# Mutating a nanobody against a bacterial UBP-type domain-containing protein

The target is a bacterial UBP-type domain-containing protein, or possibly one domain of it.

Target sequence: MEDKNTYCEHLAGDQFKTTRTKVCEECVKTGSTWNHLRLCQTCGTVLCCNASPNRHAQKHFEATGHPVVTSILPKPWSKFAWCYVDKVKRLLKQSNNSNINKPKKENL

Starting nanobody, numbered sequentially like the target: QVQLVETGGGLVQPGGSLRLSCTASGYADEFTIMNWVRQAPGKGLEWLSGIVAFDNDTYYVDSVKGRFTISRDNAKNTLYLQMNSLQPDDTAVYFCARAELTDDIEYRIAYWGQGTQVTVSS

This is the structural model for those sequences.
Amino acid sequence: MEDKNTYCEHLAGDQFKTTRTKVCEECVKTGSTWNHLRLCQTCGTVLCCNASPNRHAQKHFEATGHPVVTSILPKPWSKFAWCYVDKVKRLLKQSNNSNINKPKKENL
Amino acid sequence: QVQLVETGGGLVQPGGSLRLSCTASGYADEFTIMNWVRQAPGKGLEWLSGIVAFDNDTYYVDSVKGRFTISRDNAKNTLYLQMNSLQPDDTAVYFCARAELTDDIEYRIAYWGQGTQVTVSS
């Protein structure tokens, strides 16, 4: 578990991309399956997590150096960001059925 | 080692109330989610409610929203489910469940209690 006092510049911002993509973009090329998904915060590619057979998000980091992904997870799981470079994770606030319009933290 | 022990189940008449408790051992971090899940006779598991252990944000399935309230007492490391306006279709075994973000950066329910029976019948 990362020390909560660990600073990571890659995670310092309040702007995180979102997506409507619900597939691993690499797995679909081969008909492979995935468990959960990650969204690359540099290029917007959606890729499978490390619990998936292919671990495409990890491989994408290894190939590109893009440091940050965010989770794409069903309820009740919390949304998080992960930095591969600094090995730090950050909890992202999840909308609690506030219906709306809850944009990212920058609107607070 | 994390252990979860539920109490507070029992027999109650329709319209009645019960408060379930789940005593947990072990330290929770900011990623820990404590959950109530139930299993009605012959049915699968149904997630009901969750509370993020660190900041107490709460979540509910629509079917129990307004009737059930999840809460925690941090000093006692105890999770609660207040259940009001109970009806026969709330009859189930109720489980406390702890979800964690694991070393492979994946959310899983890592620990389950043994469950407590709630029966709603006249």
């Amino acid at each position: 578990m990362e020390d909560k006092n660990t600073y990571c510049e890659h995670l310092a911002g309040d702007q995180f991309k979102t997506t409507r993509t619900k597939v691993c973009e690499e797995c679909v090329k081969t008909g492979s399956t995935w468990n959960h998904l990650r969204l690359c915060q540099t290029c917007g590619t959606v890729l499978c997590c490390n619990a998936s057979p292919n671990r495409h998000a990890q491989k994408h980091f290894e190939a590109t150096g893009h440091p940050v992904v965010t989770s794409i997870l069903p309820k009740p799981w919390s949304k998080f960001a992960w930095c591969y470079v600094d090995k730090v994770k950050r909890l992202l606030k999840q909308s609690n059925n506030s219906n709306i319009n809850k944009p990212k933290k920058e609107n607070l | 080692q994390v252990q979860l022990v539920e109490t507070g189940g029992g027999l109650v008449q329709p319209g009645g109330s019960l408060r379930l408790s789940c005593t947990a051992s072990g330290y929770a971090d900011e990623f820990t989610i404590m959950n109530w899940v139930r299993q009605a006779p012959g049915k699968g598991l149904e997630w009901l409610s969750g509370i993020v252990a660190f900041d107490n944000d709460t979540y509910y399935v629509d079917s129990v929203k307004g009737r059930f309230t999840i809460s925690r007492d941090n000093a006692k490391n105890t999770l609660y489910l207040q259940m009001n306006s109970l009806q026969p279709d709330d009859t189930a075994v109720y489980f406390c469940a702890r979800a964690e973000l694991t070393d492979d950066i994946e959310y899983r329910i890592a620990y389950w209690g043994q469950g407590t029976q709630v029966t709603v019948s006249s």

Every structure and binding effect described here is predicted by computation, not measured.

## Step 1: I105F

What happens when the nanobody's Ile105, in CDR3, becomes phenylalanine?

Prediction: I105F is predicted to weaken binding greatly. Ile105 rests against target Phe80 and Trp82 and makes a backbone hydrogen bond to target Arg38. The variant cannot be placed reliably, perhaps because the ring is too bulky. The starting design stays.

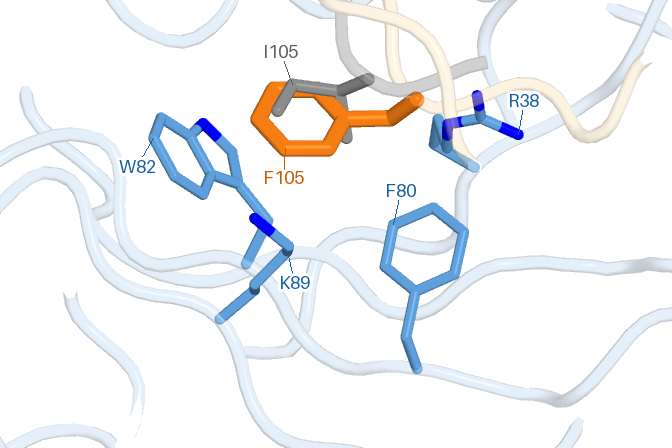
I105F beside target Arg38, Phe80 and Trp82, with the old side chain gray, the new one orange and target residues blue. Dashes in these pictures mark polar contacts in a single prediction; some don't hold up in repeat predictions, and the text doesn't count them.

## Step 2: F31Y

How does adding a hydroxyl to binder Phe31, in CDR1, affect the design?

Prediction: With F31Y, predicted affinity decreases. Phe31 lies along target strand residues Lys89, Arg90 and Leu91, whereas the tyrosine variant has no dependable binding geometry. Burying a hydroxyl there may be costly. Phe31 is kept.

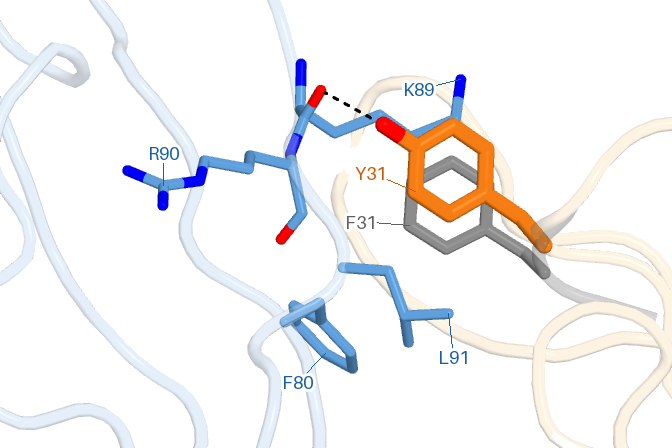
F31Y with target Phe80, Lys89, Arg90 and Leu91.

## Step 3: F31E/I105F

What if the binder takes glutamate at 31 together with phenylalanine at 105?

Prediction: Predicted affinity decreases sharply. The original residues touch the target's Lys89–Leu91 strand and its Phe80/Trp82 patch, respectively. Glutamate could in principle pair with target Lys89 or Arg90, but no trustworthy complex emerges. I105F is damaging alone, so the share due to F31E is unknown. Neither is retained.

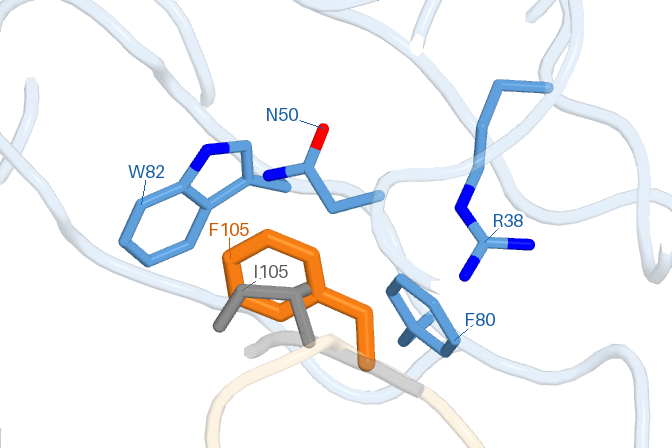
I105F with target Arg38, Asn50, Phe80 and Trp82.

## Step 4: D29M

What follows from replacing binder Asp29, in CDR1, with methionine?

Prediction: D29M is predicted to weaken binding severely. Asp29 has no persistent target contact and the variant's placement is uncertain, so contacts do not explain the loss. Asp29 remains.

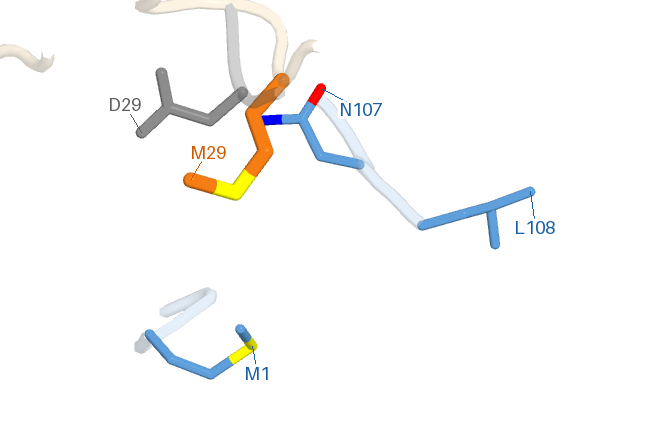
D29M with target Met1, Asn107 and Leu108.

## Step 5: F31Q/I33M

How does the binder fare with glutamine at 31 and methionine at 33, both in CDR1?

Prediction: The pair lowers predicted affinity. Phe31 covers the target's Lys89–Leu91 strand, and Ile33 touches target Trp77 and Ser78. Their more flexible replacements may fit less snugly, though no reliable structure results and the two effects cannot be separated. The starting design stands.

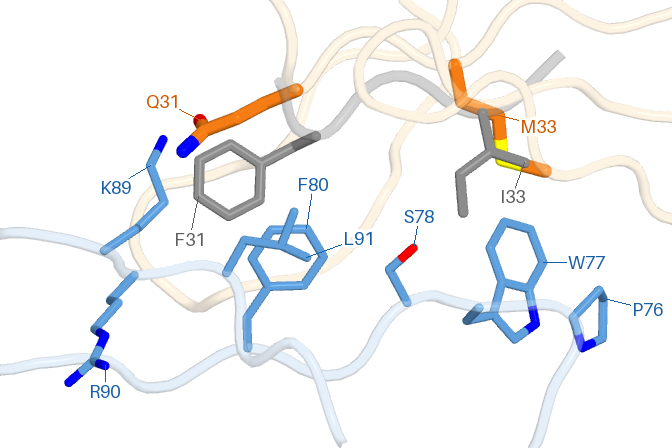
F31Q/I33M with target Trp77, Ser78, Lys89, Arg90 and Leu91.

## Step 6: I105P

What does proline do in place of binder Ile105?

Prediction: I105P is predicted to strengthen binding. Proline keeps the backbone hydrogen bond to target Arg38 and the contacts with Phe80 and Trp82, and also reaches target Lys89. The nanobody repositions, its Asp104 gaining a hydrogen bond to target Asn50 while its Tyr107 leaves target Leu73. Proline's ring may hold CDR3 in a suitable shape while still covering the aromatic patch. This becomes the best design so far.

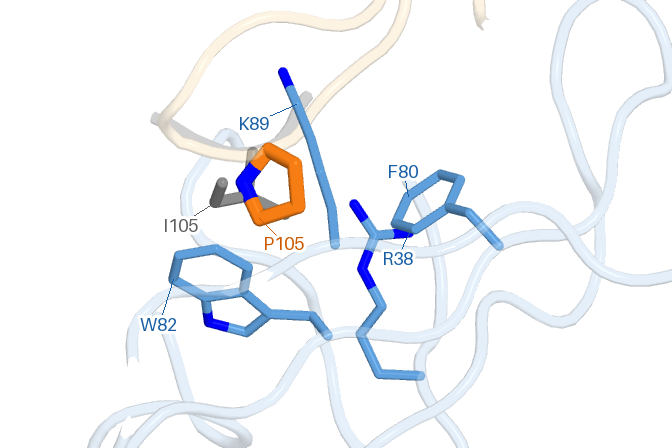
I105P with target Arg38, Phe80, Trp82 and Lys89.

## Step 7: F31S/Y107D

What if binder Phe31 becomes serine and Tyr107, in CDR3, becomes aspartate?

Prediction: A large drop in predicted affinity follows. The mutations remove one ring from the target's Lys89–Leu91 strand and another from its Phe80, and the complex is no longer well defined. Lost nonpolar contact is a plausible cause, with either mutation or both responsible. Both are discarded.

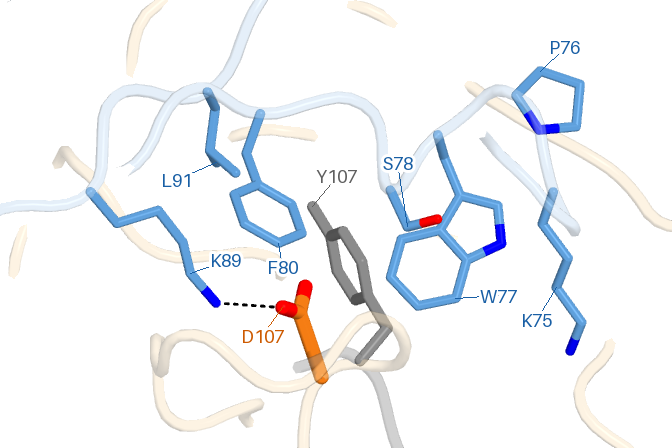
Y107D with target Pro76, Trp77, Ser78 and Phe80.

## Step 8: I109Q

What is the effect of glutamine at binder position 109, in CDR3?

Prediction: I109Q is predicted to weaken binding greatly. Ile109 only grazes target Asn107 in the best design so far, although it touches target Trp77 in the starting complex. With no credible placement for the variant, the size of the loss is unexplained. Ile109 stays.

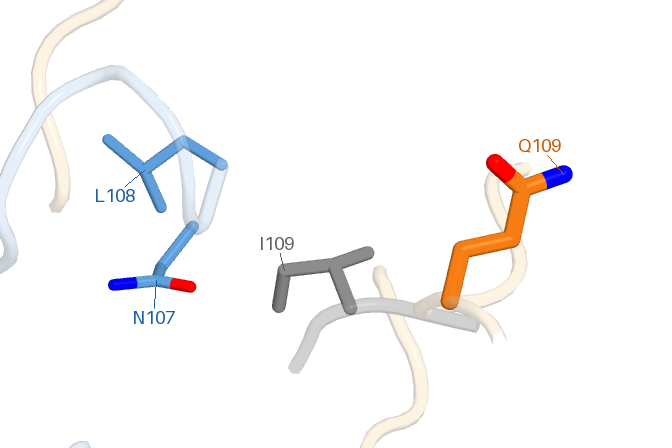
I109Q laid onto the earlier design's pose, with target Asn107 and Leu108.

## Step 9: E106L

What happens when the binder's charged Glu106, in CDR3, becomes leucine?

Prediction: Predicted affinity is essentially unchanged. Glu106 forms a salt bridge with target Arg38 and a hydrogen bond with target His36. Leucine instead leans on target His36 and Ala51, while binder Asp104 settles against target Asn50. The added packing may offset the lost polar interactions. Glu106 is kept.

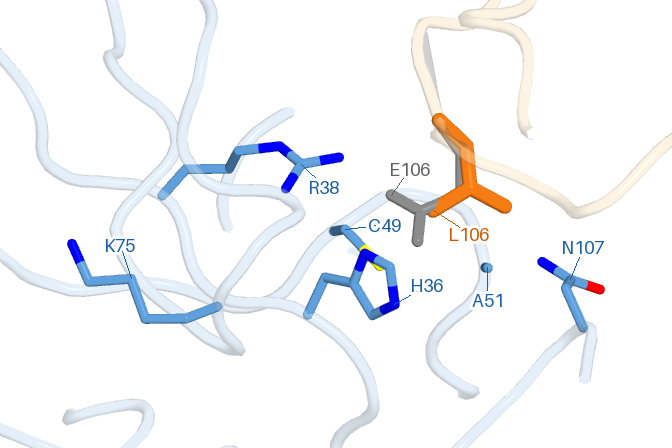
E106L with target His36, Arg38, Cys49 and Ala51.

## Step 10: V52N/F54H

How do asparagine at 52 and histidine at 54 serve in the binder's CDR2?

Prediction: Predicted affinity increases. Val52 only brushes target Leu91, and Phe54 has no lasting contact. Asn52 now hydrogen-bonds to the backbone of target Pro76, while His54 hydrogen-bonds to target Ser78 and touches target Leu91.

As the nanobody shifts, its Glu30 meets target Leu91, its Asp57 meets target Lys75, and its Asp104 adds a backbone hydrogen bond to target Asn50, though its Glu106 leaves target His36. Polar side chains seem to suit this target loop's available hydrogen-bonding groups. Both mutations join I105P in the best design so far.

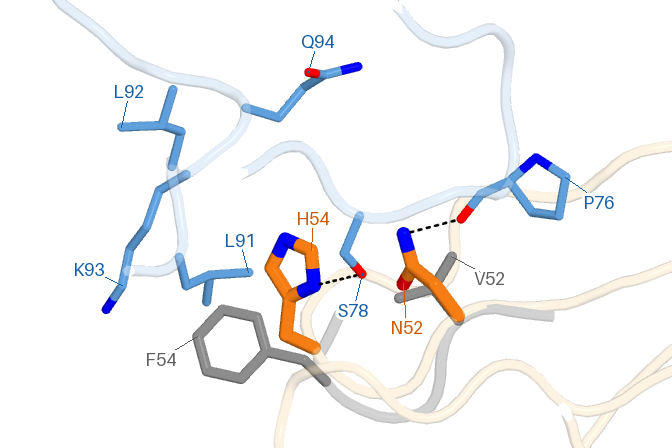
V52N/F54H with target Pro76, Ser78 and Leu91, the old binder laid onto the new pose.

## Step 11: H54F/P105L

What if binder position 54 returns to phenylalanine while Pro105 becomes leucine?

Prediction: Predicted binding stays about level. Leu105 preserves proline's contacts with target Arg38, Phe80 and Trp82. Phe54 touches target Leu91 but not Ser78. In the shifted complex, binder Asn52 loses its bond to target Pro76, while binder Glu106 regains its bond to target His36. Neither His54 nor Pro105 appears indispensable, though the mutations could offset each other. They are not adopted.

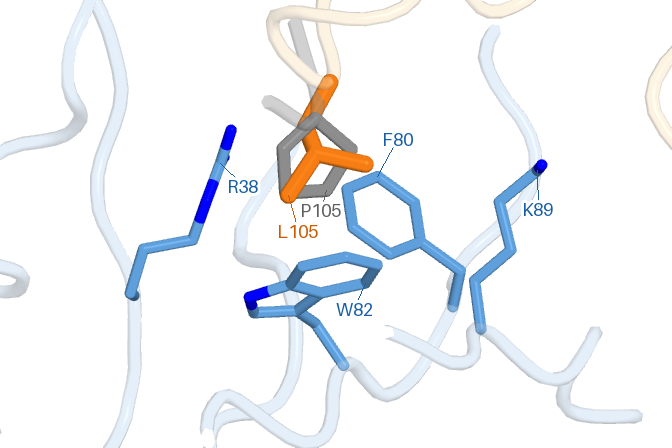
P105L with target Arg38, Phe80, Trp82 and Lys89.

## Step 12: D104Y

How does tyrosine compare with binder Asp104, in CDR3?

Prediction: D104Y leaves predicted affinity much the same. Both residues touch target Asn50 and make a backbone hydrogen bond to it. Tyrosine trades aspartate's side-chain bond to Asn50 for one to target Arg55, apparently an even exchange. Asp104 remains.

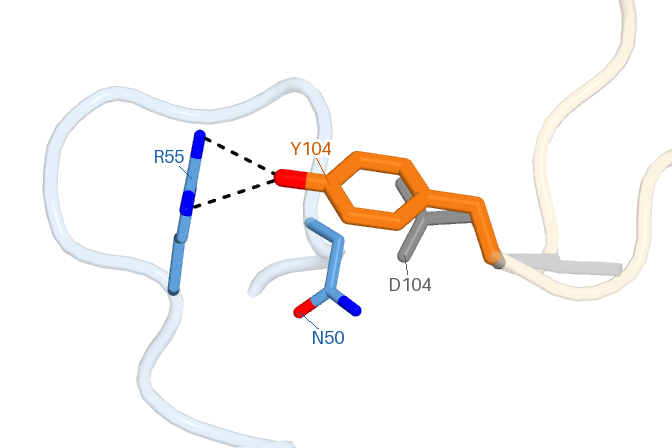
D104Y with target Asn50 and Arg55.

## Step 13: F31L

What comes of replacing binder Phe31 with leucine?

Prediction: Predicted affinity decreases steeply. Leucine still touches target Leu91 but no longer Lys89 or Arg90. Binder His54 also loses target Ser78 and Leu91, although binder Asn52 picks up a bond to Ser78. Hydrophobicity alone seems insufficient, and the strand may need a broad, flat ring. Phe31 stays.

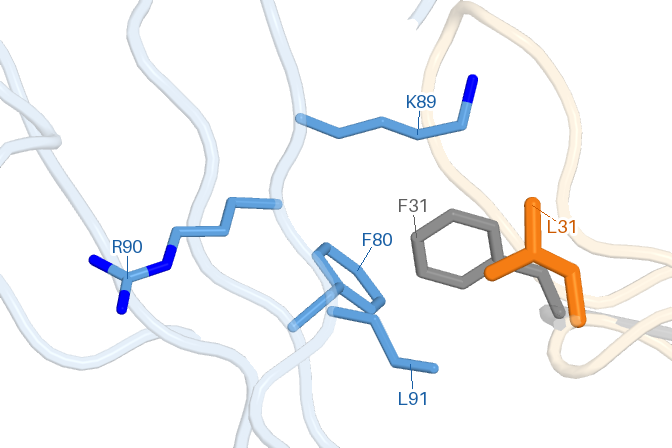
F31L with target Phe80, Lys89, Arg90 and Leu91.

## Step 14: N52G

What happens with glycine in place of binder Asn52?

Prediction: N52G is predicted to weaken binding. The hydrogen bond to the backbone of target Pro76 disappears, and glycine makes no stable contact. The nanobody moves, separating its Trp47 from target Trp77 and its His54 from target Ser78. Asparagine may help position CDR2 against this loop, and it is retained.

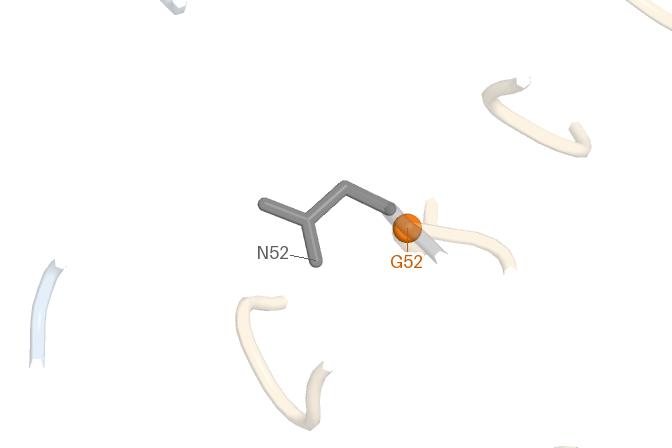
N52G, with the old binder laid onto the new pose and no target residue near enough to draw.

## Step 15: N52F

And what does phenylalanine do at binder position 52?

Prediction: Predicted affinity decreases. The ring touches target Pro76, Lys79 and Leu91 but cannot supply asparagine's hydrogen bond. In the rearranged complex, binder Asp57 gains a salt bridge to target Lys79, while binder His54 loses target Ser78. Alongside glycine, this suggests that a compact polar group matters more here than added surface. Asn52 stays.

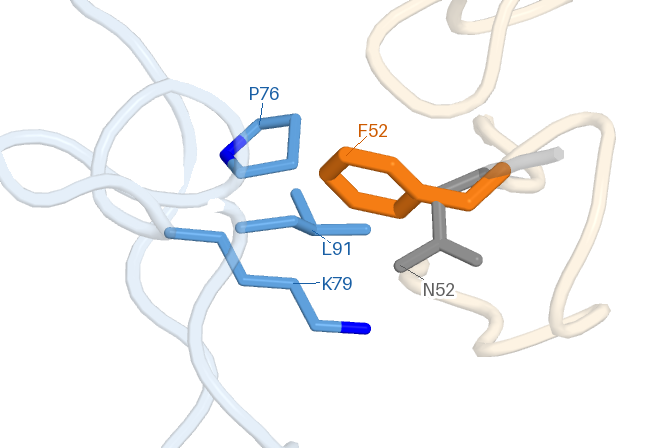
N52F with target Pro76, Lys79 and Leu91, the old binder laid onto the new pose.

## Step 16: E30D

What is the effect of shortening binder Glu30, in CDR1, to aspartate?

Prediction: Predicted affinity hardly moves. Aspartate keeps the contact with target Leu91 and adds a backbone hydrogen bond to target Ser78. That serine also bonds to binder Asn52 instead of His54, while binder Phe31 loses target Arg90. Gains and losses seem to balance, and Glu30 is kept.

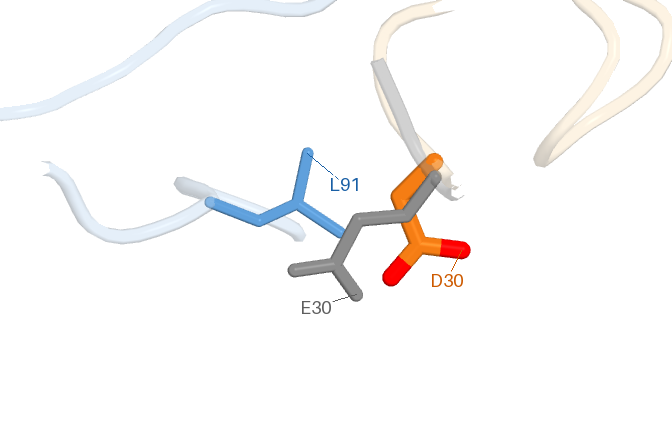
E30D with target Leu91.

## Step 17: P105G

How does the design respond when binder Pro105 becomes glycine?

Prediction: P105G is predicted to weaken binding greatly. The backbone hydrogen bond to target Arg38 survives, but contact with target Phe80 and Trp82 vanishes. As the binder shifts, its Asp103 loses a salt bridge to target Lys89 and its Asp104 loosens from target Asn50. Lost nonpolar surface and a floppier loop probably both contribute. Pro105 remains.

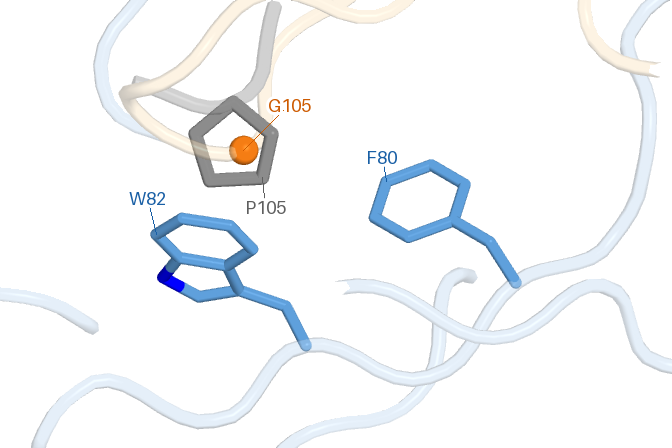
P105G with target Phe80 and Trp82.

## The final design: V52N/F54H/I105P

The overall best design, reached in step 10, has a confidently modelled interface and is predicted to bind far more strongly than the starting nanobody.

Final sequence: QVQLVETGGGLVQPGGSLRLSCTASGYADEFTIMNWVRQAPGKGLEWLSGINAHDNDTYYVDSVKGRFTISRDNAKNTLYLQMNSLQPDDTAVYFCARAELTDDPEYRIAYWGQGTQVTVSS

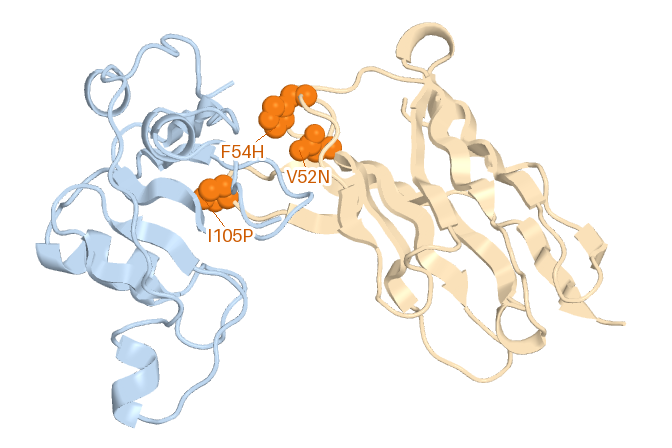
The final complex, with the target pale blue, the binder pale orange and side chains that differ from the start as orange spheres.

The predictions favor phenylalanine at binder position 31, lying along the target's Lys89–Leu91 strand, and a medium-sized nonpolar residue at 105 against target Phe80 and Trp82. Proline serves there, and leucine is comparable when paired with H54F. They also favor binder Asn52 facing the backbone of target Pro76, accompanied by His54 near target Ser78.

Binder Ile33, Trp47 and Tyr107 supply nonpolar contact around target Trp77, though none is tested alone. Binder positions 30, 104 and 106 are more forgiving, accepting aspartate, tyrosine and leucine, respectively.

The predictions argue against replacing binder Phe31, even with tyrosine or leucine, and against glycine or phenylalanine at 52 or 105. They also disfavor D29M and I109Q, so a residue with little target contact is not necessarily free to change.